# Reading substitutions at a nanobody interface with a DUF2922 protein

The nanobody covered a strand, part of a helix and a neighboring loop of its target, a DUF2922 domain-containing protein from Clostridium. This surface offered backbone hydrogen bonds, hydrophobic side chains and a few charges. All structures and outcomes described here were predicted by computation and have not been verified by experiment.

Target sequence: MEYSLSLVFLNTIGSKSALTITDVKQSISADEVKALMNLIIEKDFFLTSKGSFVKPYSAQLVQREVTKFEVK

Starting nanobody: QVQLQESGGGLVQAGGSLRLSCAASGNTDSSIDLGWYRQAPGKEREFVAAIIDGVIKAYADSVKGRFTISRDNAKNTVYLQMNSLKPEDTAVYYCASEGRGYWGQGTQVTVSS

Predicted starting complex, target first:
Amino acid sequence: MEYSLSLVFLNTIGSKSALTITDVKQSISADEVKALMNLIIEKDFFLTSKGSFVKPYSAQLVQREVTKFEVK
Amino acid sequence: QVQLQESGGGLVQAGGSLRLSCAASGNTDSSIDLGWYRQAPGKEREFVAAIIDGVIKAYADSVKGRFTISRDNAKNTVYLQMNSLKPEDTAVYYCASEGRGYWGQGTQVTVSS
Repeated sequence: MEYSLSLVFLNTIGSKSALTITDVKQSISADEVKALMNLIIEKDFFLTSKGSFVKPYSAQLVQREVTKFEVK
Repeated sequence: QVQLQESGGGLVQAGGSLRLSCAASGNTDSSIDLGWYRQAPGKEREFVAAIIDGVIKAYADSVKGRFTISRDNAKNTVYLQMNSLKPEDTAVYYCASEGRGYWGQGTQVTVSS
């Protein structure tokens, strides 16, 4: 089981920009997600042509399940 | 002052893999966060991936599931493993610090069809 966050931010011009955070715990809380999104904004890593991220827009916890088959 | 050195770029066929390295040196604080950006000809520089606080791995949606960022704290080096490469991944890849205050020289990645 793999869990990730799909985060969407508003940037300076009001457009949306998305990030994926990998390897998150299944039990991550809404408060932890909010804190992470604010940290991402404060770090100012995310160069876009539309400016920096300015506030959170949405967040989703995504589960991925992979079943591998032996076919040799 | 921090100096960033990228390596690992090159020419690869679509579907192939490359591993980029970014070594940080100089007056480094081992807690400085590093990330990867890329710029294709005629396009603006865009975020690719970052590792925050040493453990939080963030990716642009265009590369999620294909690229993996990691860090070797002993070497003060950040890696970008690029799998399932596509021609649209062709760009100069730059390593940069948080706040975008320090940048490497860039390494060319070219993905041919």

Numbering is sequential along each chain, not by antibody convention, and residues are the binder's unless assigned to the target. Initially, CDR2 paired with target Thr20 and Thr22, acidic residues surrounded target Lys43, and framework aromatics met target Phe45, Phe46 and Leu47. Each candidate was made from the best design so far, called the parent, and compared with it.

## Candidate 1

In the model, p.Asp33His, p.Tyr59Phe and p.Ser97Asn together appeared to compromise binding. His33 gained a hydrogen bond to the backbone of target Phe45, but both positions 33 and 53 lost their salt bridges with target Lys43. Phe59 kept the tyrosine's contacts and Asn97 made no steady ones, so lost charge pairing was the likeliest cause.

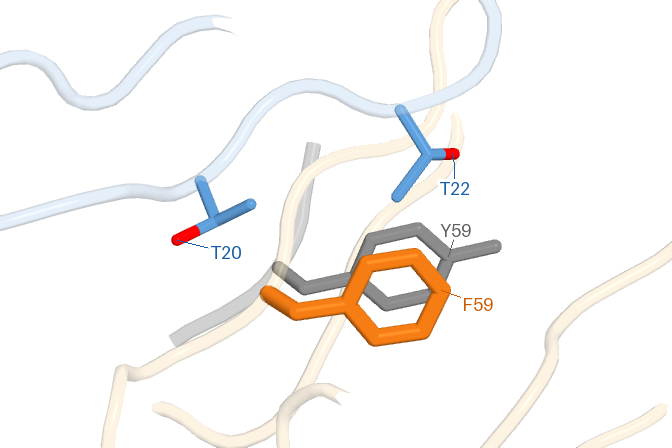
The p.Tyr59Phe substitution beside target Thr20 and Thr22, with the old side chain gray, the new one orange and target residues blue. Throughout, dashed lines are the polar contacts of just the one model drawn; a bond that most other predictions lack is treated as absent in the text.

## Candidate 2

With p.Ile32Met, p.Asp53Asn and p.Gly101Lys, the predicted interface was better than the parent's. Asn53 replaced a salt bridge to target Lys43 with a hydrogen bond, while positions 32 and 101 still lacked steady contacts. Phe47 gained a backbone hydrogen bond with target Leu47, although Glu98 lost its salt bridge. These mixed changes did not clearly explain the gain. All three substitutions were carried forward.

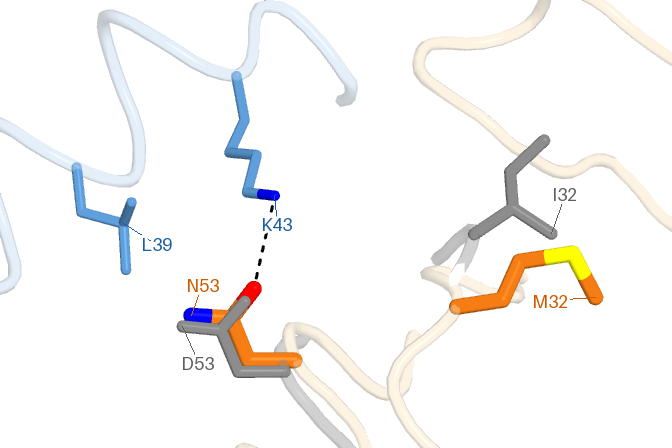
The p.Asp53Asn and p.Ile32Met substitutions, with target Leu39 and Lys43.

## Candidate 3

For p.Asn53Asp, p.Ala58Pro and p.Glu98Asp, predicted binding moved sharply downward. The nanobody could not be placed reliably, leaving its contacts unknown. Ala58 had rested against target Phe46, between the residues that paired with the target strand, and proline's constrained backbone may have suited that stretch poorly.

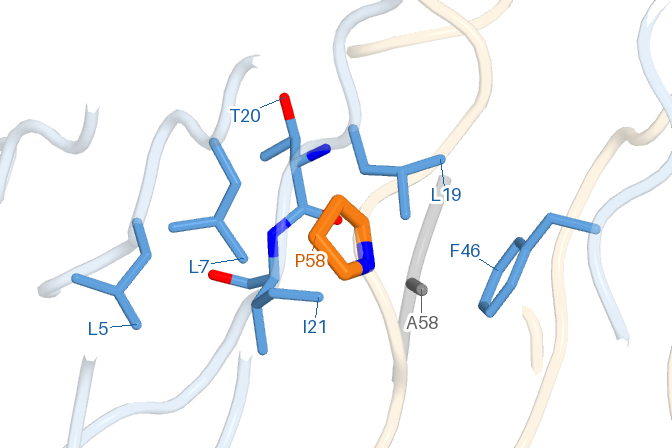
The p.Ala58Pro substitution laid onto the parent's pose, near target Leu19, Thr20, Ile21 and Phe46.

## Candidate 4

Taken as a set, p.Asn53Asp, p.Lys57Pro and p.Ala58Val strongly disfavored modelled binding. Asp53 regained its salt bridge, and Val58 reached target Leu19 and Ile21. However, the backbone hydrogen bonds from position 57 to target Thr22 and from Tyr59 to target Thr20 disappeared. Proline has no amide hydrogen to donate, and broken strand pairing probably outweighed the added packing.

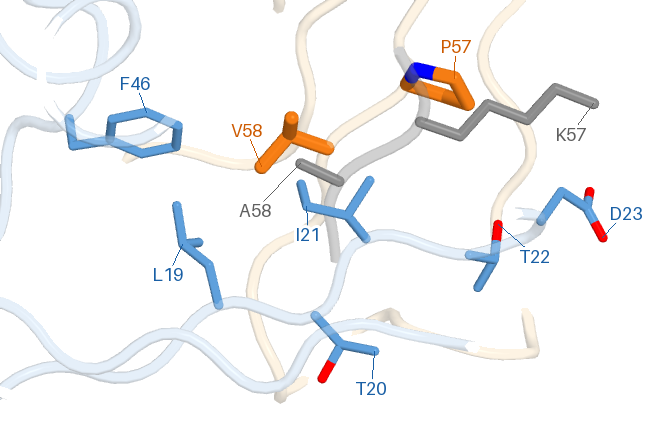
The p.Ala58Val and p.Lys57Pro substitutions, with target Leu19 through Asp23 and Phe46.

## Candidate 5

The variant with p.Met32Lys, p.Leu34Val and p.Asn53Asp brought no clear predicted gain or loss, and the parent stayed. Position 32 remained off the interface, and position 34 still only grazed target Phe45. Asp53 turned the hydrogen bond with target Lys43 into a salt bridge, apparently to little benefit.

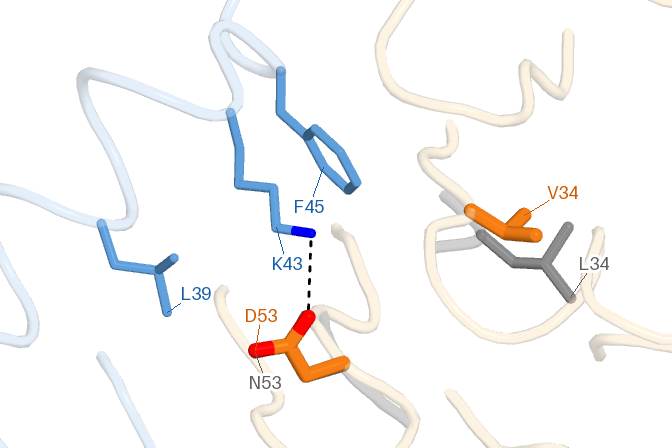
The p.Asn53Asp and p.Leu34Val substitutions, with target Leu39, Lys43 and Phe45.

## Candidate 6

The binding prediction for p.Asp33Ser, p.Ile56Phe and p.Tyr59Gln was a large loss. Ser33 gave up the salt bridge with target Lys43, and Gln59 kept its backbone hydrogen bond but no longer lay against target Thr22. Either change could have mattered. Phe56, like isoleucine, touched target Ile21 and Leu36.

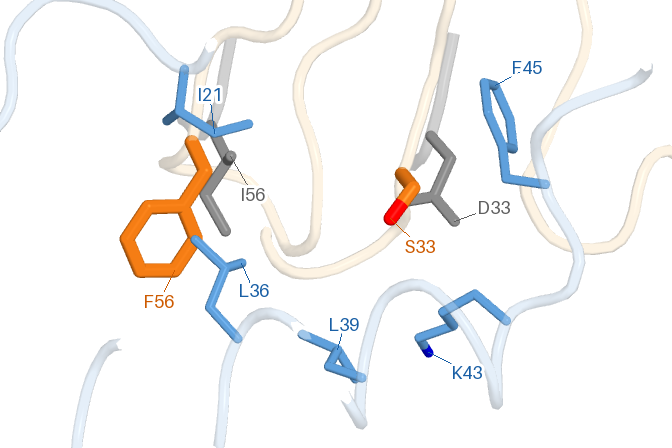
The p.Ile56Phe and p.Asp33Ser substitutions, with target Ile21, Leu36, Lys43 and Phe45.

## Candidate 7

In the model, p.Gly35Tyr and p.Ser97Ala appeared to boost binding. In CDR1, Gly35 had scarcely reached target Phe45, whereas Tyr35 packed against it, and Phe47 joined in. Ala97 made no steady contact, so better aromatic enclosure of the target's ring was a plausible explanation, despite some contacts lost elsewhere. Both substitutions entered the parent.

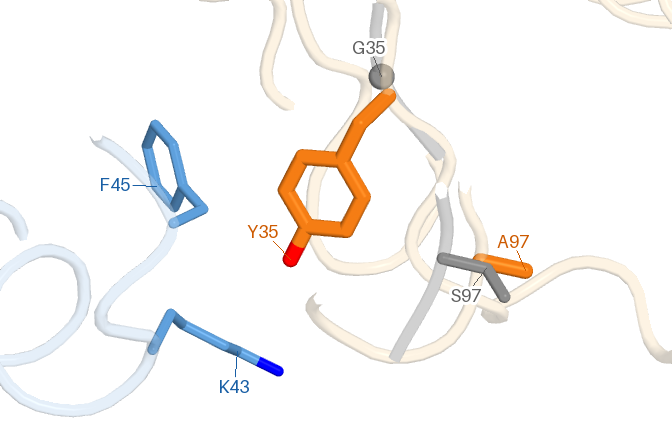
The p.Gly35Tyr and p.Ser97Ala substitutions, with target Lys43 and Phe45.

## Candidate 8

With p.Tyr35Phe and p.Asn53Asp, the predicted interface was worse than the parent's. Phe35 still met target Phe45, but Tyr37 stopped packing there. Asp53 formed its usual salt bridge and had seemed harmless in candidate 5. That pointed tentatively to the missing hydroxyl, although Tyr35 had shown no hydrogen bond to the target.

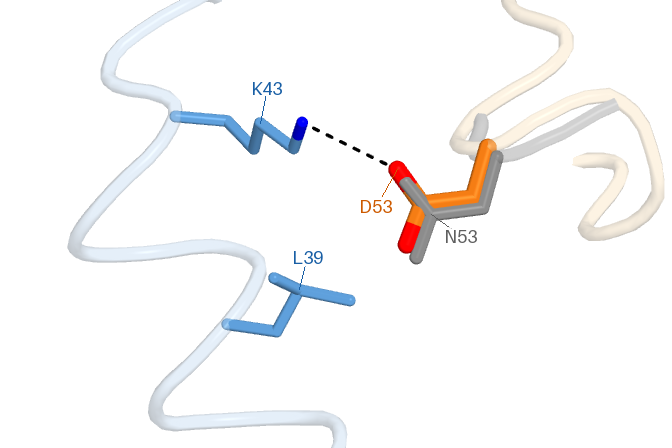
The p.Asn53Asp substitution, with target Leu39 and Lys43.

## Candidate 9

For p.Leu34Ile, p.Val55Ser and p.Ala97Ser, predicted binding moved upward. None of these positions held a steady target contact before or after. Elsewhere, salt bridges formed from Lys57 to target Asp23 and from Glu98 to target Lys43, suggesting an indirect effect on loop positioning. This became the parent, with the original Ser97 restored.

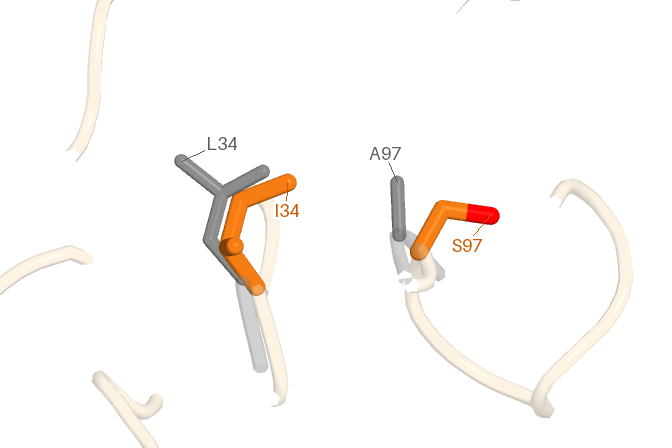
The p.Leu34Ile and p.Ala97Ser substitutions, with no target residue close enough to draw.

## Candidate 10

Taken together, p.Tyr35Gly, p.Asn53Asp and p.Ala58Pro strongly disfavored modelled binding. Gly35 lost contact with target Phe45. Pro58 packed against target Ile21 and Phe46, but neighboring Lys57 lost its backbone bond to target Thr22 and its salt bridge. Removing the ring and disturbing the strand probably both contributed, and the Asp53 salt bridge did not compensate.

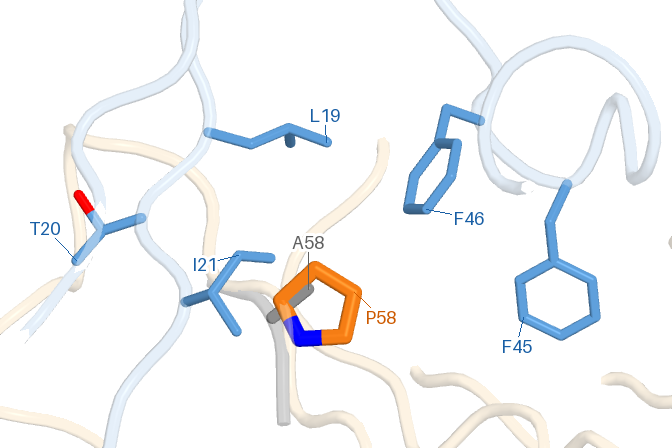
The p.Ala58Pro substitution, with target Leu19 through Ile21, Phe45 and Phe46.

## Candidate 11

The variant with p.Asn53Asp and p.Ser55Val was predicted to bind about as well as the parent, which was retained. Asp53 again traded a hydrogen bond for a salt bridge with target Lys43, and position 55 stayed out of contact. This suggested that Ser55 had not driven the gain in candidate 9.

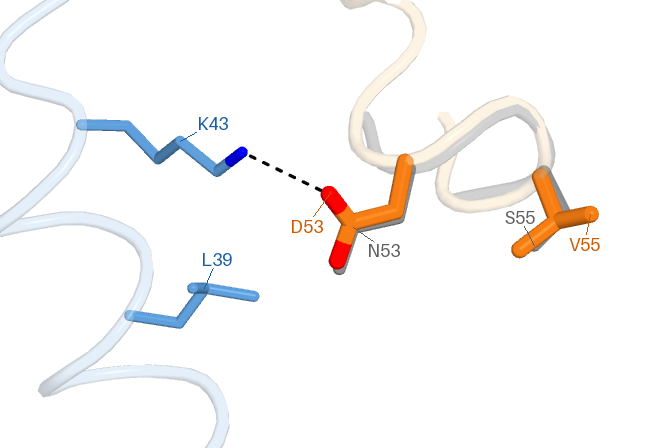
The p.Asn53Asp and p.Ser55Val substitutions, with target Leu39 and Lys43.

## Candidate 12

The binding prediction for p.Asp33Trp, p.Asn53Ser and p.Arg100His was a large loss. No trustworthy arrangement of the complex emerged. In the parent, Asp33 and Asn53 had held target Lys43, while Arg100 in CDR3 had held target Asp44. Lost charges or tryptophan's bulk might have been responsible.

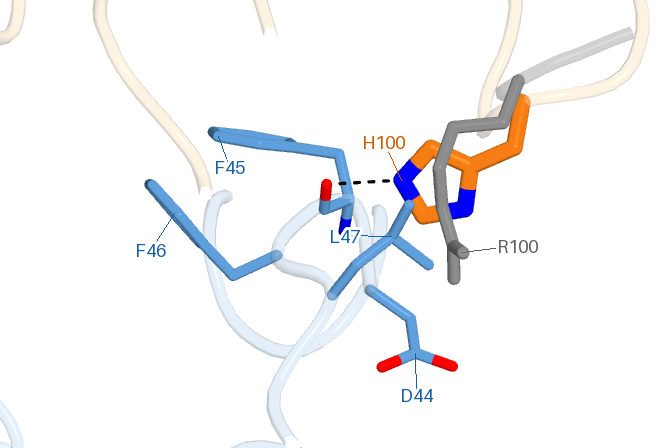
The p.Arg100His substitution, with target Asp44 through Leu47.

## Candidate 13

In the model, p.Ala58Gly, p.Tyr59Thr and p.Glu98Trp appeared to compromise binding severely. Trp98 lost the salt bridge with target Lys43, and the shorter Thr59 kept its backbone bond but no longer covered target Thr22. Gly58, like alanine, only brushed the target, though its flexibility may have loosened the strand.

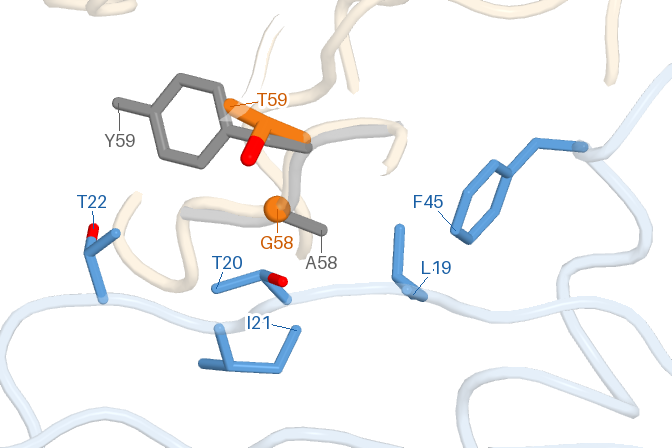
The p.Tyr59Thr and p.Ala58Gly substitutions, with target Leu19 through Thr22 and Phe45.

## Candidate 14

With p.Ile56Phe, p.Glu98Asp and p.Arg100Leu, the predicted interface was worse than the parent's. The shorter Asp98 no longer reached target Lys43, and Leu100 exchanged a salt bridge and hydrogen bond with target Asp44 for contact with target Leu47. Phe56 added contact with target Ile21, but hydrophobic gains apparently could not repay the polar losses.

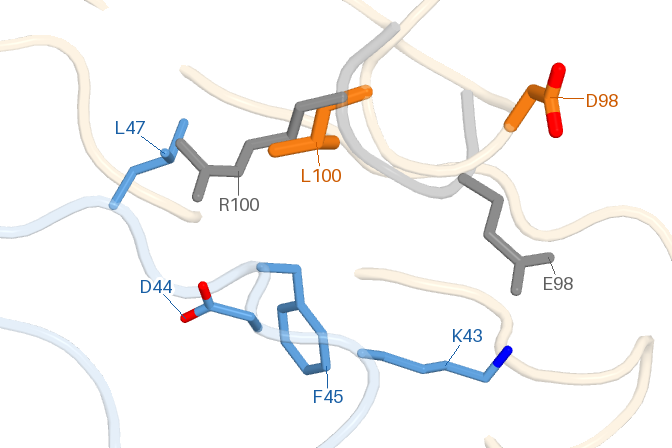
The p.Arg100Leu and p.Glu98Asp substitutions, with target Lys43, Asp44, Phe45 and Leu47.

## Candidate 15

The variant with p.Ala50Met, p.Lys57Tyr and p.Tyr59Gln was dropped, with far weaker predicted binding. Met50 reached target Ile40, and the strand's backbone bonds survived. However, Tyr57 lost the salt bridge with target Asp23, and Gln59 lost packing against target Thr22. Backbone pairing alone seemed insufficient.

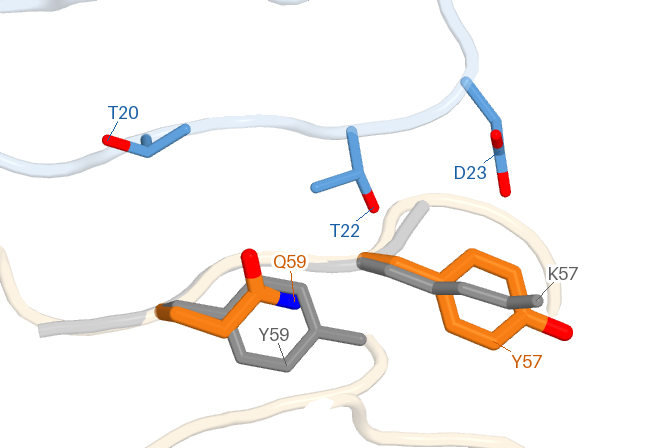
The p.Lys57Tyr and p.Tyr59Gln substitutions, with target Thr20, Thr22 and Asp23.

## Candidate 16

The binding prediction for p.Ala58Thr, p.Tyr59Asn and p.Arg100Ala was a large loss. Thr58 settled against target Ile21, but Asn59 left target Thr22, Ala100 released target Asp44, and Glu98 lost its salt bridge. Shortening the side chains at 59 and 100 probably cost more than threonine added.

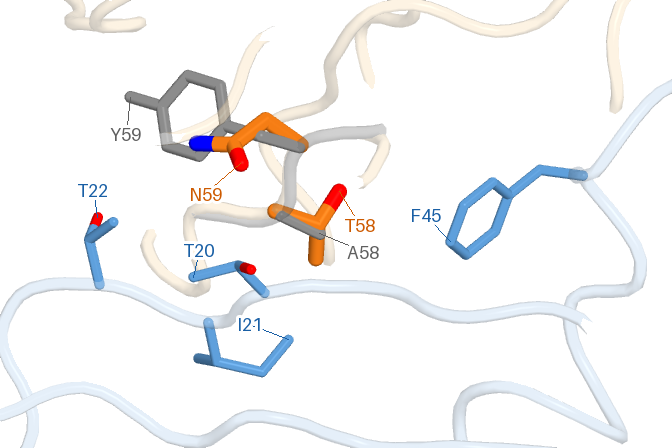
The p.Ala58Thr and p.Tyr59Asn substitutions, with target Thr20 through Thr22 and Phe45.

## What the predictions favored

Candidate 9 was the best design, with far better predicted binding than the start and a confidently modelled interface. It carried p.Ile32Met, p.Leu34Ile, p.Gly35Tyr, p.Asp53Asn, p.Val55Ser and p.Gly101Lys.

Final nanobody: QVQLQESGGGLVQAGGSLRLSCAASGNTDSSMDIYWYRQAPGKEREFVAAIINGSIKAYADSVKGRFTISRDNAKNTVYLQMNSLKPEDTAVYYCASEGRKYWGQGTQVTVSS

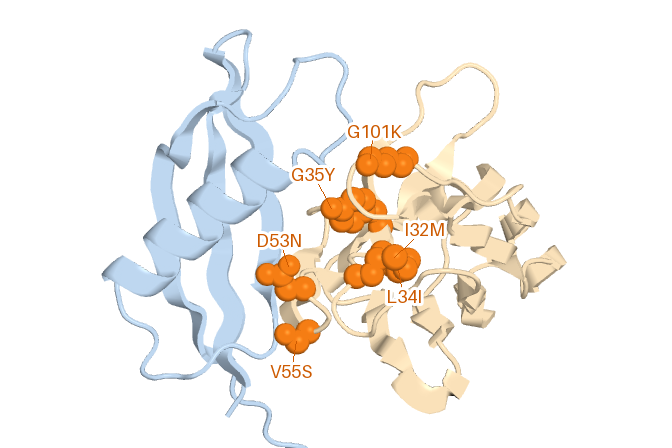
The final complex, with the target pale blue, the binder pale orange and side chains that differ from the start as orange spheres.

Because substitutions came in groups, preferences at single positions remained inferences. Around target Phe45, the predictions favored aromatic side chains: Tyr35, Tyr37 and Phe47. Along the target strand, they favored intact backbone pairing, with positive Lys57 near target Asp23, small Ala58, and an aromatic ring at 59 over target Thr22. They also favored complementary charges, with Asp33 and Glu98 at target Lys43 and Arg100 at target Asp44. Position 53 appeared to accept either asparagine or aspartate.

The predictions disfavored designs with proline at 57 or 58, without tyrosine at 35, with a nonaromatic residue at 59, or without the charges at 33, 57, 98 or 100, even when new hydrophobic contacts formed.